# Shaping a minibinder for UDP-2,3-diacylglucosamine hydrolase

The target is UDP-2,3-diacylglucosamine hydrolase from Gammaproteobacteria.

Target sequence: MITHFISDLHLSDEQPQLLRLFTHYLEQYAPRADRLYILGDLFEVWIGDDYQPQWLMPFTHQLNNLAEQGTSLYFCHGNRDFLLGNNYAKQANLKLLPEYSTIDLFGQSVLLCHGDTLCTDDTAYQDFRQQVRSEQWQQEFLSLPVEQRLAIVNNYRQQSKQATAEKSQEIMDVNADEVSHTFQHNDVEVMIHGHTHRPAIHRTEKDNTSLQRIVLSDWRDYGQYLEADSGIISSFHFDTKSRWDDPDIPSFSISD

Starting binder sequence: SDEEIDEEILRRLKIAAMALNPNFDKVVEIFRNEGVDAVLEYAKKESPPMYDVFKKIVESVRR

Structure prediction before any mutation:
């Protein structure tokens, strides 16, 4: 069984290189996998399943075709695309995951999430998340005309980009205590997430147990995917011409 | 009616404020005590991008 993990593509029509990278991934690499887990922020913005711009249609068809050809597709909501609903998921043949999911990789229990819930030091974001993840807010927001939904979301994107750029700061990293609690609460020794745009493997030893946290990369001038095959986790970068080993995430055996 | 228009404006401004402003209760309070023009002035001072969103909402409903 071969499993792929991607996250934080932030697809939009403003970034056509990212669209070309995703097309290339879906054609050249994704068909190898039996399972593909998309750990959030596939799209830069999602305002409801009733707004599907023309640039999206080819990807919806490619995703559905990939699933019909034998690759099971799973999607976990990110902070940009949390409004992606059941109607679109059905069209694209995506199985929607809860906030935290545990899967088996070669006998190892692995926790999956987007990663934004681990950033508890970002109290402003956590307050925002609580509000917009509420069923009441989402129902009311989705009742607005599409043009008004676009205006709200575009303003939020602008505010977020300006705050990051002005402080010379990246996306706030995870809180170490929250990470530790999350491993313990879910009784897992391996976690894969995205969100922070800080690709790495983090290893912590506790009571003769090795805890591993694998952080997926955002997509940039190149794409990134994690491949689990025969007990080995490998990370690859690629562009439309070549694929190479990820310098931030060396290959490793999942079972120590 | 004007009351129905004001209630629809308030509903939409609350939704937008919940996403854009941590003090969204302030928006509701200003609207109820001072009306929509006061909310627009508050938004303009607080955040010009938020004002642009609020103004579009008000204009859309009043159309």
């Amino acid at each position: 069984m071969i499993t792929h993990f991607i996250s934080d593509l932030h697809l939009s029509d403003e970034q056509p290189q990212l669209l070309r990278l995703f097309t290339h991934y879906l054609e050249q690499y994704a068909p190898r996998a039996d399972r593909l887990y998309i750990l959030g922020d596939l799209f830069e913005v999602w305002i409801g399943d009733d707004y599907q711009p023309q640039w999206l249609m080819p990807f919806t068809h490619q995703l559905n075709n990939l699933a019909e050809q034998g690759t099971s597709l799973y999607f976990c909501h990110g902070n940009r695309d949390f409004l992606l609903g059941n109607n679109y998921a059905k069209q694209a043949n995506l199985k929607l995951l809860p906030e935290y999911s545990t899967i088996d990789l070669f006998g190892q229990s692995v926790l999956l999430c987007h990663g934004d819930t681990l950033c508890t030091d970002d109290t402003a974001y956590q307050d925002f998340r609580q509000q917009v993840r509420s069923e009441q807010w989402q129902q009311e927001f989705l009742s607005l005309p599409v043009e008004q939904r676009l205006a709200i979301v575009n303003n939020y994107r602008q505010q977020s980009k300006q705050a990051t750029a002005e402080k010379s700061q990246e996306i706030m990293d995870v809180n170490a205590d929250e990470v530790s609690h999350t491993f313990q609460h879910n009784d897992v020794e391996v976690m894969i997430h995205g969100h922070t745009h800080r690709p790495a493997i983090h290893r912590t030893e506790k009571d003769n147990t090795s805890l591993q946290r694998i952080v997926l990369s955002d997509w940039r001038d190149y794409g990134q995917y994690l491949e689990a095959d025969s007990g080995i986790i490998s990370s690859f970068h690629f562009d439309t011409k070549s694929r190479w080993d990820d310098p931030d995430i060396p290959s490793f055996s999942i079972s120590d | 009616s004007d009351e129905e228009i004001d209630e629809e404006i308030l509903r939409r401004l609350k939704i937008a404020a919940m996403a854009l402003n941590p003090n969204f209760d302030k928006v509701v309070e200003i609207f109820r005590n001072e009306g929509v023009d006061a909310v627009l002035e508050y938004a303009k001072k607080e955040s010009p991008p938020m004002y642009d969103v609020f103004k579009k909402i008000v204009e859309s409903v009043r159309r």

All structures here, and the effect of every edit, come from computational prediction rather than measurement.

## The binder's first and fourth helices

What does Ile57His do in the binder's fourth helix?

It is predicted to weaken binding, so the starting design remains the current lead. A hydrophobic side chain becomes a more polar ring, but neither design can be placed reliably on the target, so contacts offer no explanation.

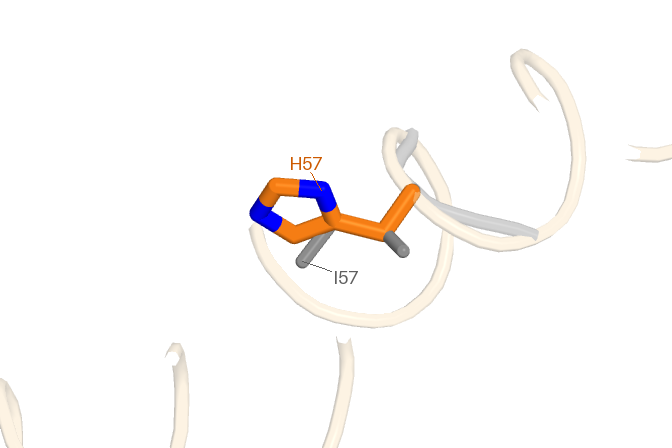
Ile57His with the old binder laid onto the new pose, old side chain gray and new one orange; target residues, blue in close-ups, are too distant to be drawn. Here and below, any dashes link polar atoms that lie close in one sampled model; the discussion ignores those that don't recur across predictions.

How does the binder fare with Ile15Thr in helix 1 and Pro49Asn in helix 4?

This mutant is a poorer predicted binder and is dropped. Both edits add polarity, but the binder's placement stays uncertain and neither can be blamed individually.

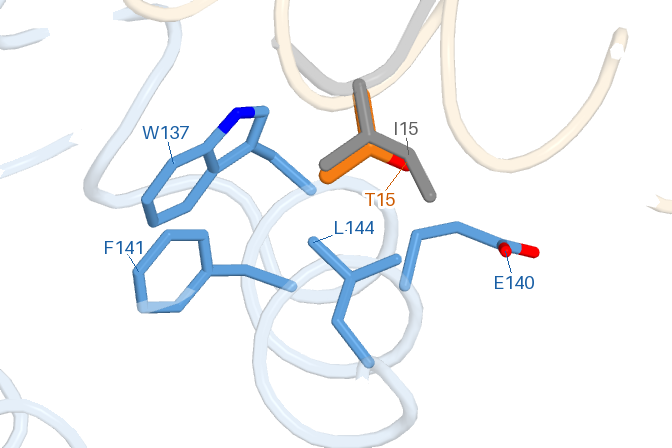
Ile15Thr with target residues Trp137, Glu140, Phe141 and Leu144.

What follows from shortening an acidic side chain in helix 4 with Glu59Asp?

Predicted binding is essentially unchanged, and the edit is not kept. The binder's Asp59 preserves the negative charge and makes no consistent contact with the target, which fits a neutral result.

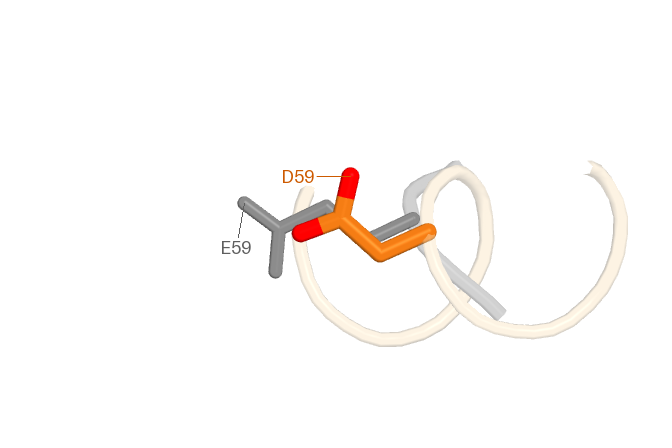
Glu59Asp, with no target residue near enough to be drawn.

## Along the first helix

What happens when Ile15Val trims one carbon from a binder side chain?

The edit is predicted to strengthen binding, and this mutant becomes the current lead. The binder now adopts a defined position, with Val15 nestled against the target's Trp137, Glu140 and Phe141 and making a backbone hydrogen bond to Trp137. A compact hydrophobic group plausibly suits this aromatic patch better than a longer one.

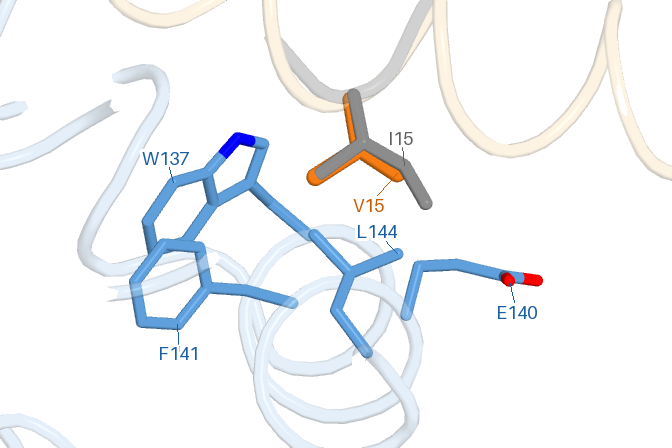
Ile15Val beside the target's Trp137, Glu140, Phe141 and Leu144.

What comes of replacing two neighbouring binder arginines through Arg11Lys and Arg12Trp?

The result is a far poorer predicted binder, so both arginines stay. In the current lead, Arg11 lies against the target's Glu140, forms a salt bridge with it and hydrogen-bonds to Ser143. The binder's Arg12 rests on target Leu144 and Pro145 and hydrogen-bonds to Gln148. The mutant has no reliable placement. Lysine may lack the reach, or tryptophan may be too bulky, but their effects cannot be separated.

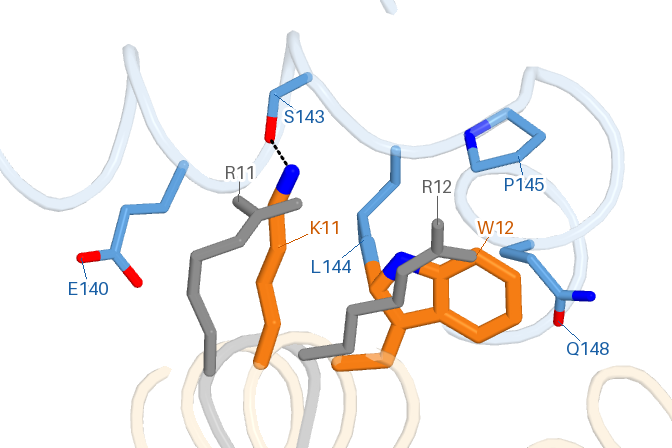
Arg11Lys and Arg12Trp with target residues Glu140, Ser143, Leu144, Pro145 and Gln148.

How does the binder respond to the isomer swap Leu20Ile?

Predicted binding weakens, and leucine is retained. The binder's Leu20 sits against the target's Ile152, Asn155 and Tyr156, whereas the mutant cannot be positioned with confidence. The two side chains are equal in size and similarly hydrophobic, so shape probably matters here.

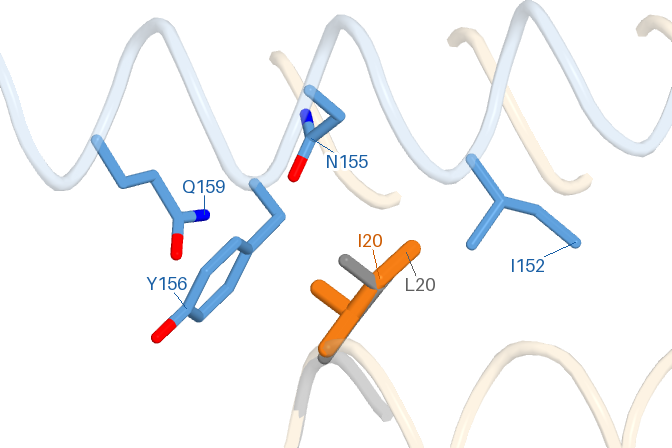
Leu20Ile near the target's Ile152, Asn155, Tyr156 and Gln159.

## The fourth helix and the target helix opposite

What is the effect of removing a binder charge with Lys56Leu?

It is predicted to strengthen binding greatly and joins Val15 in the current lead. Lys56 only grazes the target's Gln148, while Leu56 settles against it. Leucine favors helices and is easier to bury than a charged lysine, and either property could contribute.

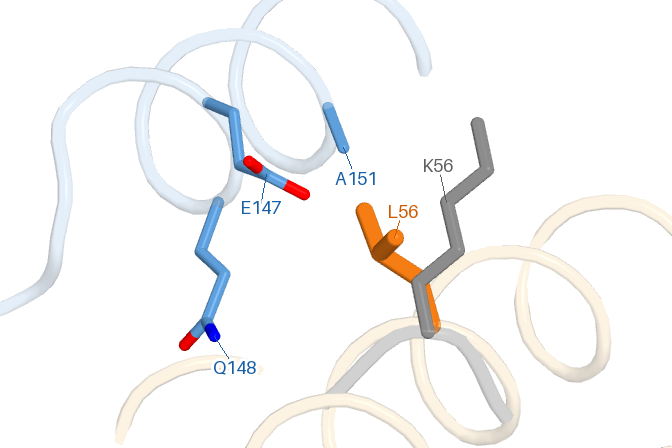
Lys56Leu with target residues Glu147, Gln148 and Ala151.

What about Pro49Ile, earlier in the same binder helix?

This mutant is a much poorer predicted binder and is discarded. Pro49 has a backbone hydrogen bond with the target's Asn155; Ile49 leans on that residue but lacks the bond. Proline's rigid ring may hold the backbone in the geometry the bond needs.

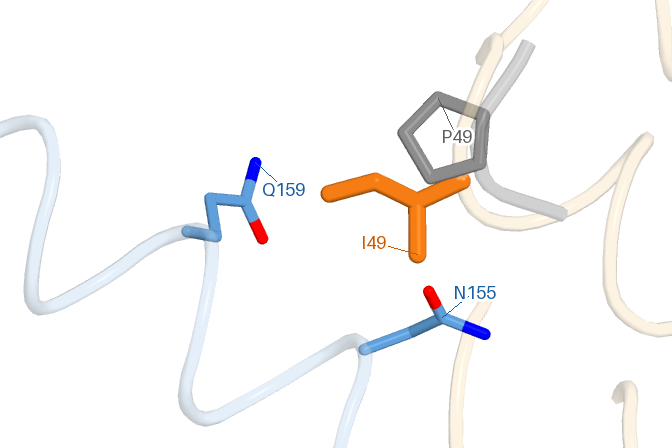
Pro49Ile beside the target's Asn155 and Gln159.

## Around the target's Trp137 and Ile152

What if Val15Ile restores the binder's original residue, now that Leu56 is present?

The reversal is predicted to weaken binding, so Val15 stays. Ile15 keeps valine's contacts and also reaches the target's Leu144, while the binder's Val53 picks up target Ile152. These added contacts do not explain the decline, although the result agrees with the earlier preference for valine.

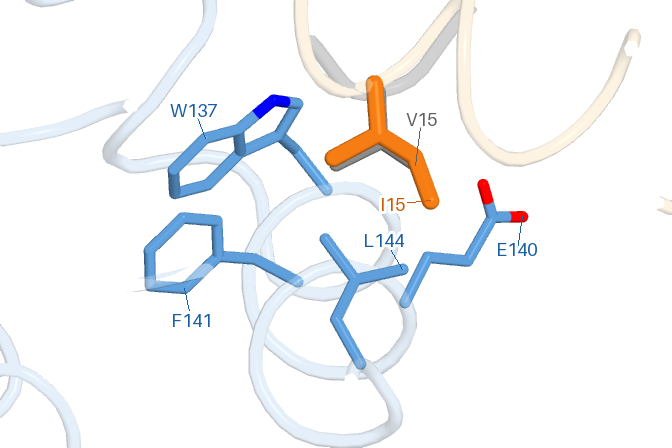
Val15Ile with target residues Trp137, Glu140, Phe141 and Leu144.

How do Met18Ile in helix 1 and Val53Thr in helix 4 perform together?

They give a better predicted binder, and both enter the current lead. The binder's Ile18 keeps methionine's contact with target Trp137 and adds Gln131. Where Val53 lies against the target's Ala151 and Asn155, Thr53 meets Ala151 and Ile152 and hydrogen-bonds to Asn155. Elsewhere, binder Val15 gains target Leu144, and binder Leu56 leaves target Gln148. Threonine offers valine's shape with a hydroxyl suited to a neighbouring amide, but either edit could account for the gain.

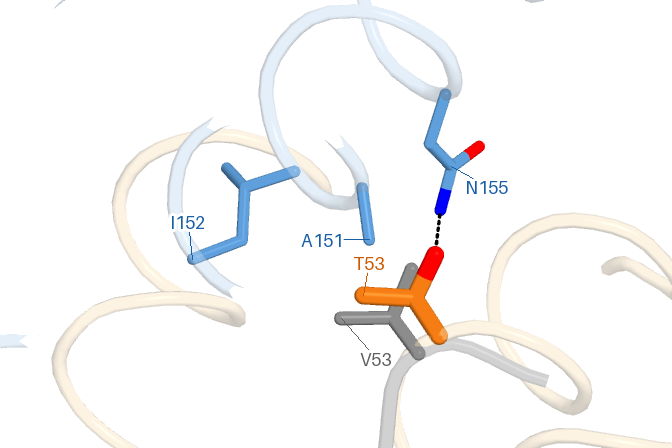
Val53Thr among the target's Ala151, Ile152 and Asn155.

What do Arg12Val and Ile18Leu do to the binder's first helix?

The pair is predicted to weaken binding sharply, and neither is kept. Val12 touches the target's Leu144 and Gln148 but loses Pro145 and the hydrogen bond to Gln148. The binder's Leu18 trades target Trp137 for Phe128 while keeping Gln131. Although helix 4 gains contacts, binder Arg11, Phe24 and Leu56 lose their packing against target Glu140, Gln131 and Glu147, respectively. This suggests a shift across the interface. Both mutants lacking Arg12 fare badly, though each carries a second edit.

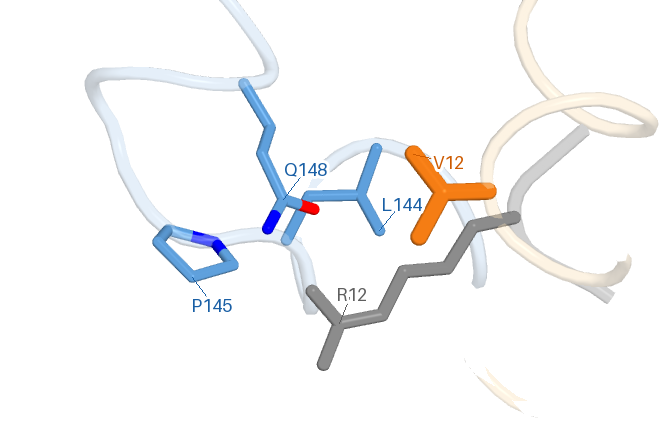
Arg12Val with target residues Leu144, Pro145 and Gln148.

## Near the target's Asn155 and Gln159

What changes when Met50Gln puts an amide in the binder's fourth helix?

Predicted binding stays about level, and the current lead keeps methionine. Met50 merely brushes the target's Asn155, and Gln50 is just as lightly engaged with Asn155 and Gln159. The position seems peripheral enough to accept either residue.

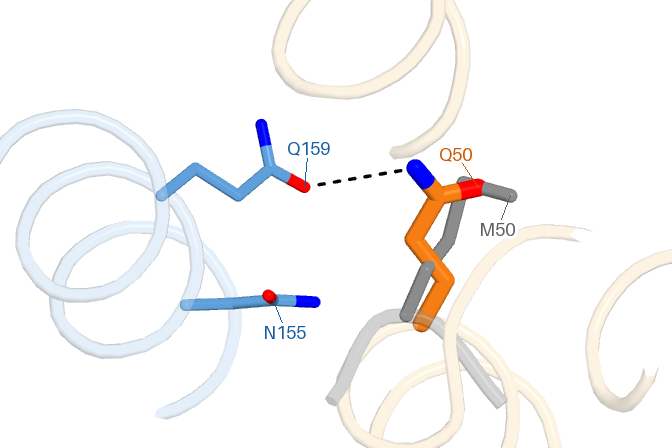
Met50Gln near the target's Asn155 and Gln159.

And what does an amide do in the binder's first helix, with Leu20Gln?

It makes a far poorer predicted binder, so Leu20 remains. In the current lead, leucine fits against the target's Ile152, Asn155 and Tyr156, with a backbone hydrogen bond to Gln159. Gln20 retains only the Asn155 contact. Binder Val15 also loses target Leu144, while binder Pro49 gains packing against Asn155. A polar amide is probably a poor partner for the nonpolar surfaces of Ile152 and Tyr156, and the isoleucine result suggests that hydrophobicity alone is not enough.

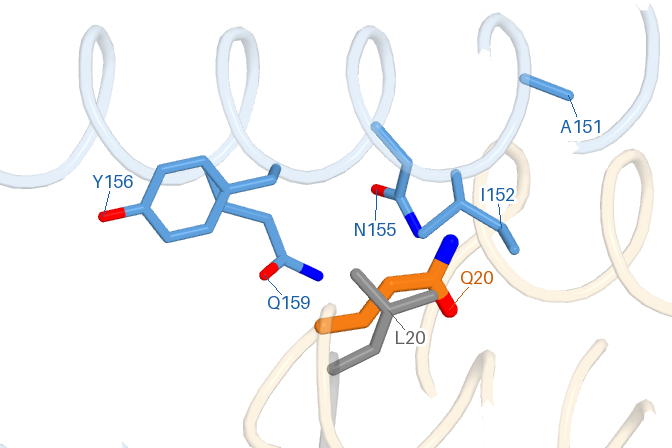
Leu20Gln with target residues Ala151, Ile152, Asn155, Tyr156 and Gln159.

## At the target's Gln131 and Glu147

How does Phe24Met in the binder's second helix turn out?

Binding is predicted to weaken, and the edit is set aside. Phe24 rests against the target's Gln131, but Met24 finds no lasting partner, and binder Val15 loses target Leu144. A broad, rigid ring may brace this side of the interface better than a flexible chain.

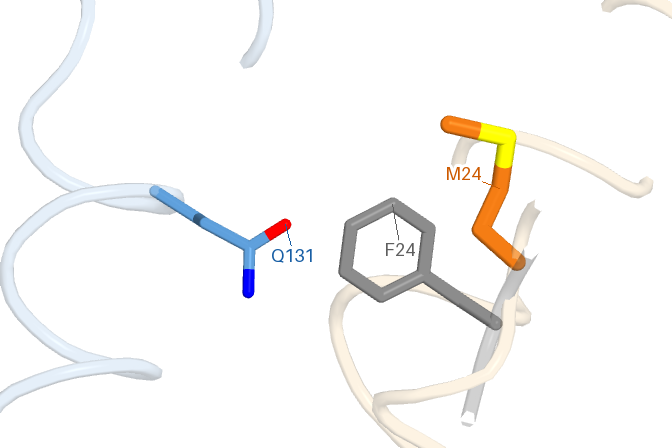
Phe24Met beside the target's Gln131.

What does a small polar residue do in the binder's fourth helix, with Leu56Ser?

The mutant is a poorer predicted binder, and leucine stays. In the current lead Leu56 lies against the target's Glu147, whereas Ser56 makes no persistent contact. Since both long, charged lysine and short, polar serine trail leucine, nonpolar bulk appears useful here.

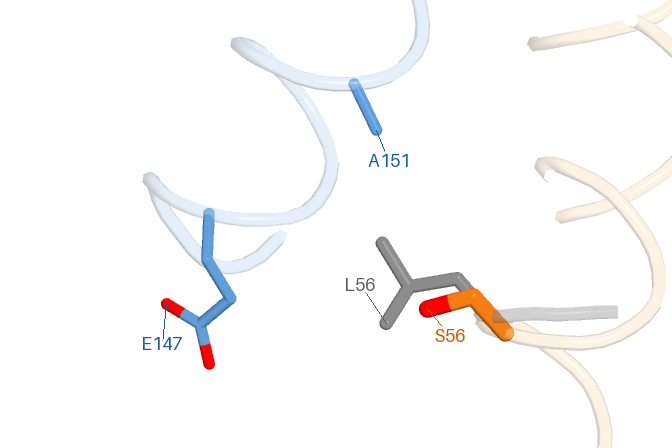
Leu56Ser with target residues Glu147 and Ala151.

## The whole interface

The best design carries Ile15Val, Met18Ile, Val53Thr and Lys56Leu. It is a far better predicted binder than the starting design, and its interface is modelled with confidence.

Final binder sequence: SDEEIDEEILRRLKVAAIALNPNFDKVVEIFRNEGVDAVLEYAKKESPPMYDTFKLIVESVRR

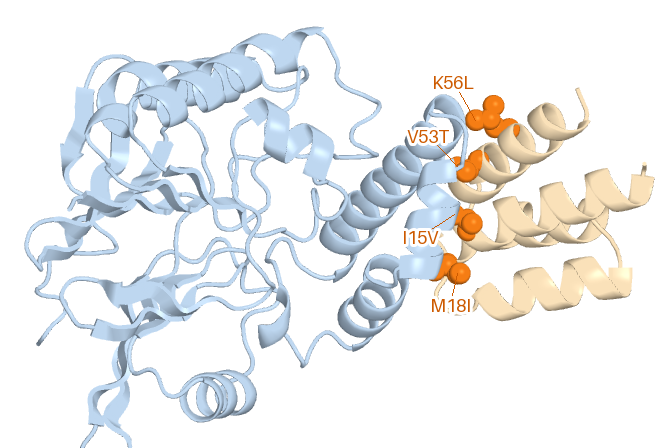
The whole final complex, with the target pale blue, the binder pale orange and side chains that differ from the start as orange spheres.

What does this target want from a binder?

The predictions favor closely fitted hydrophobic side chains flanked by polar contacts. On binder helix 1, that means a compact valine at 15 against target Trp137 and Phe141, and leucine at 20 against target Ile152 and Tyr156. Binder arginines at 11 and 12 supply the salt bridge and hydrogen bonds to target Glu140, Ser143 and Gln148, though neither is tested alone. On helix 2, phenylalanine at 24 is preferred beside target Gln131.

On binder helix 4, the predictions favor proline at 49, with its backbone hydrogen bond to target Asn155, and leucine at 56. Threonine at 53 is favored jointly with isoleucine at 18. Binder Ala16 adds a contact with target Ile152, and binder Ile57 and Ser60 meet target Gln148, while positions 50 and 59 tolerate the edits tried.

The changes to avoid, on these predictions, are polar replacements for the binder's Leu20, Leu56 or Ile57, isoleucine at 15, 20 or 49, and probably the loss of Arg12. Even a similar side chain that adds contacts can weaken predicted binding.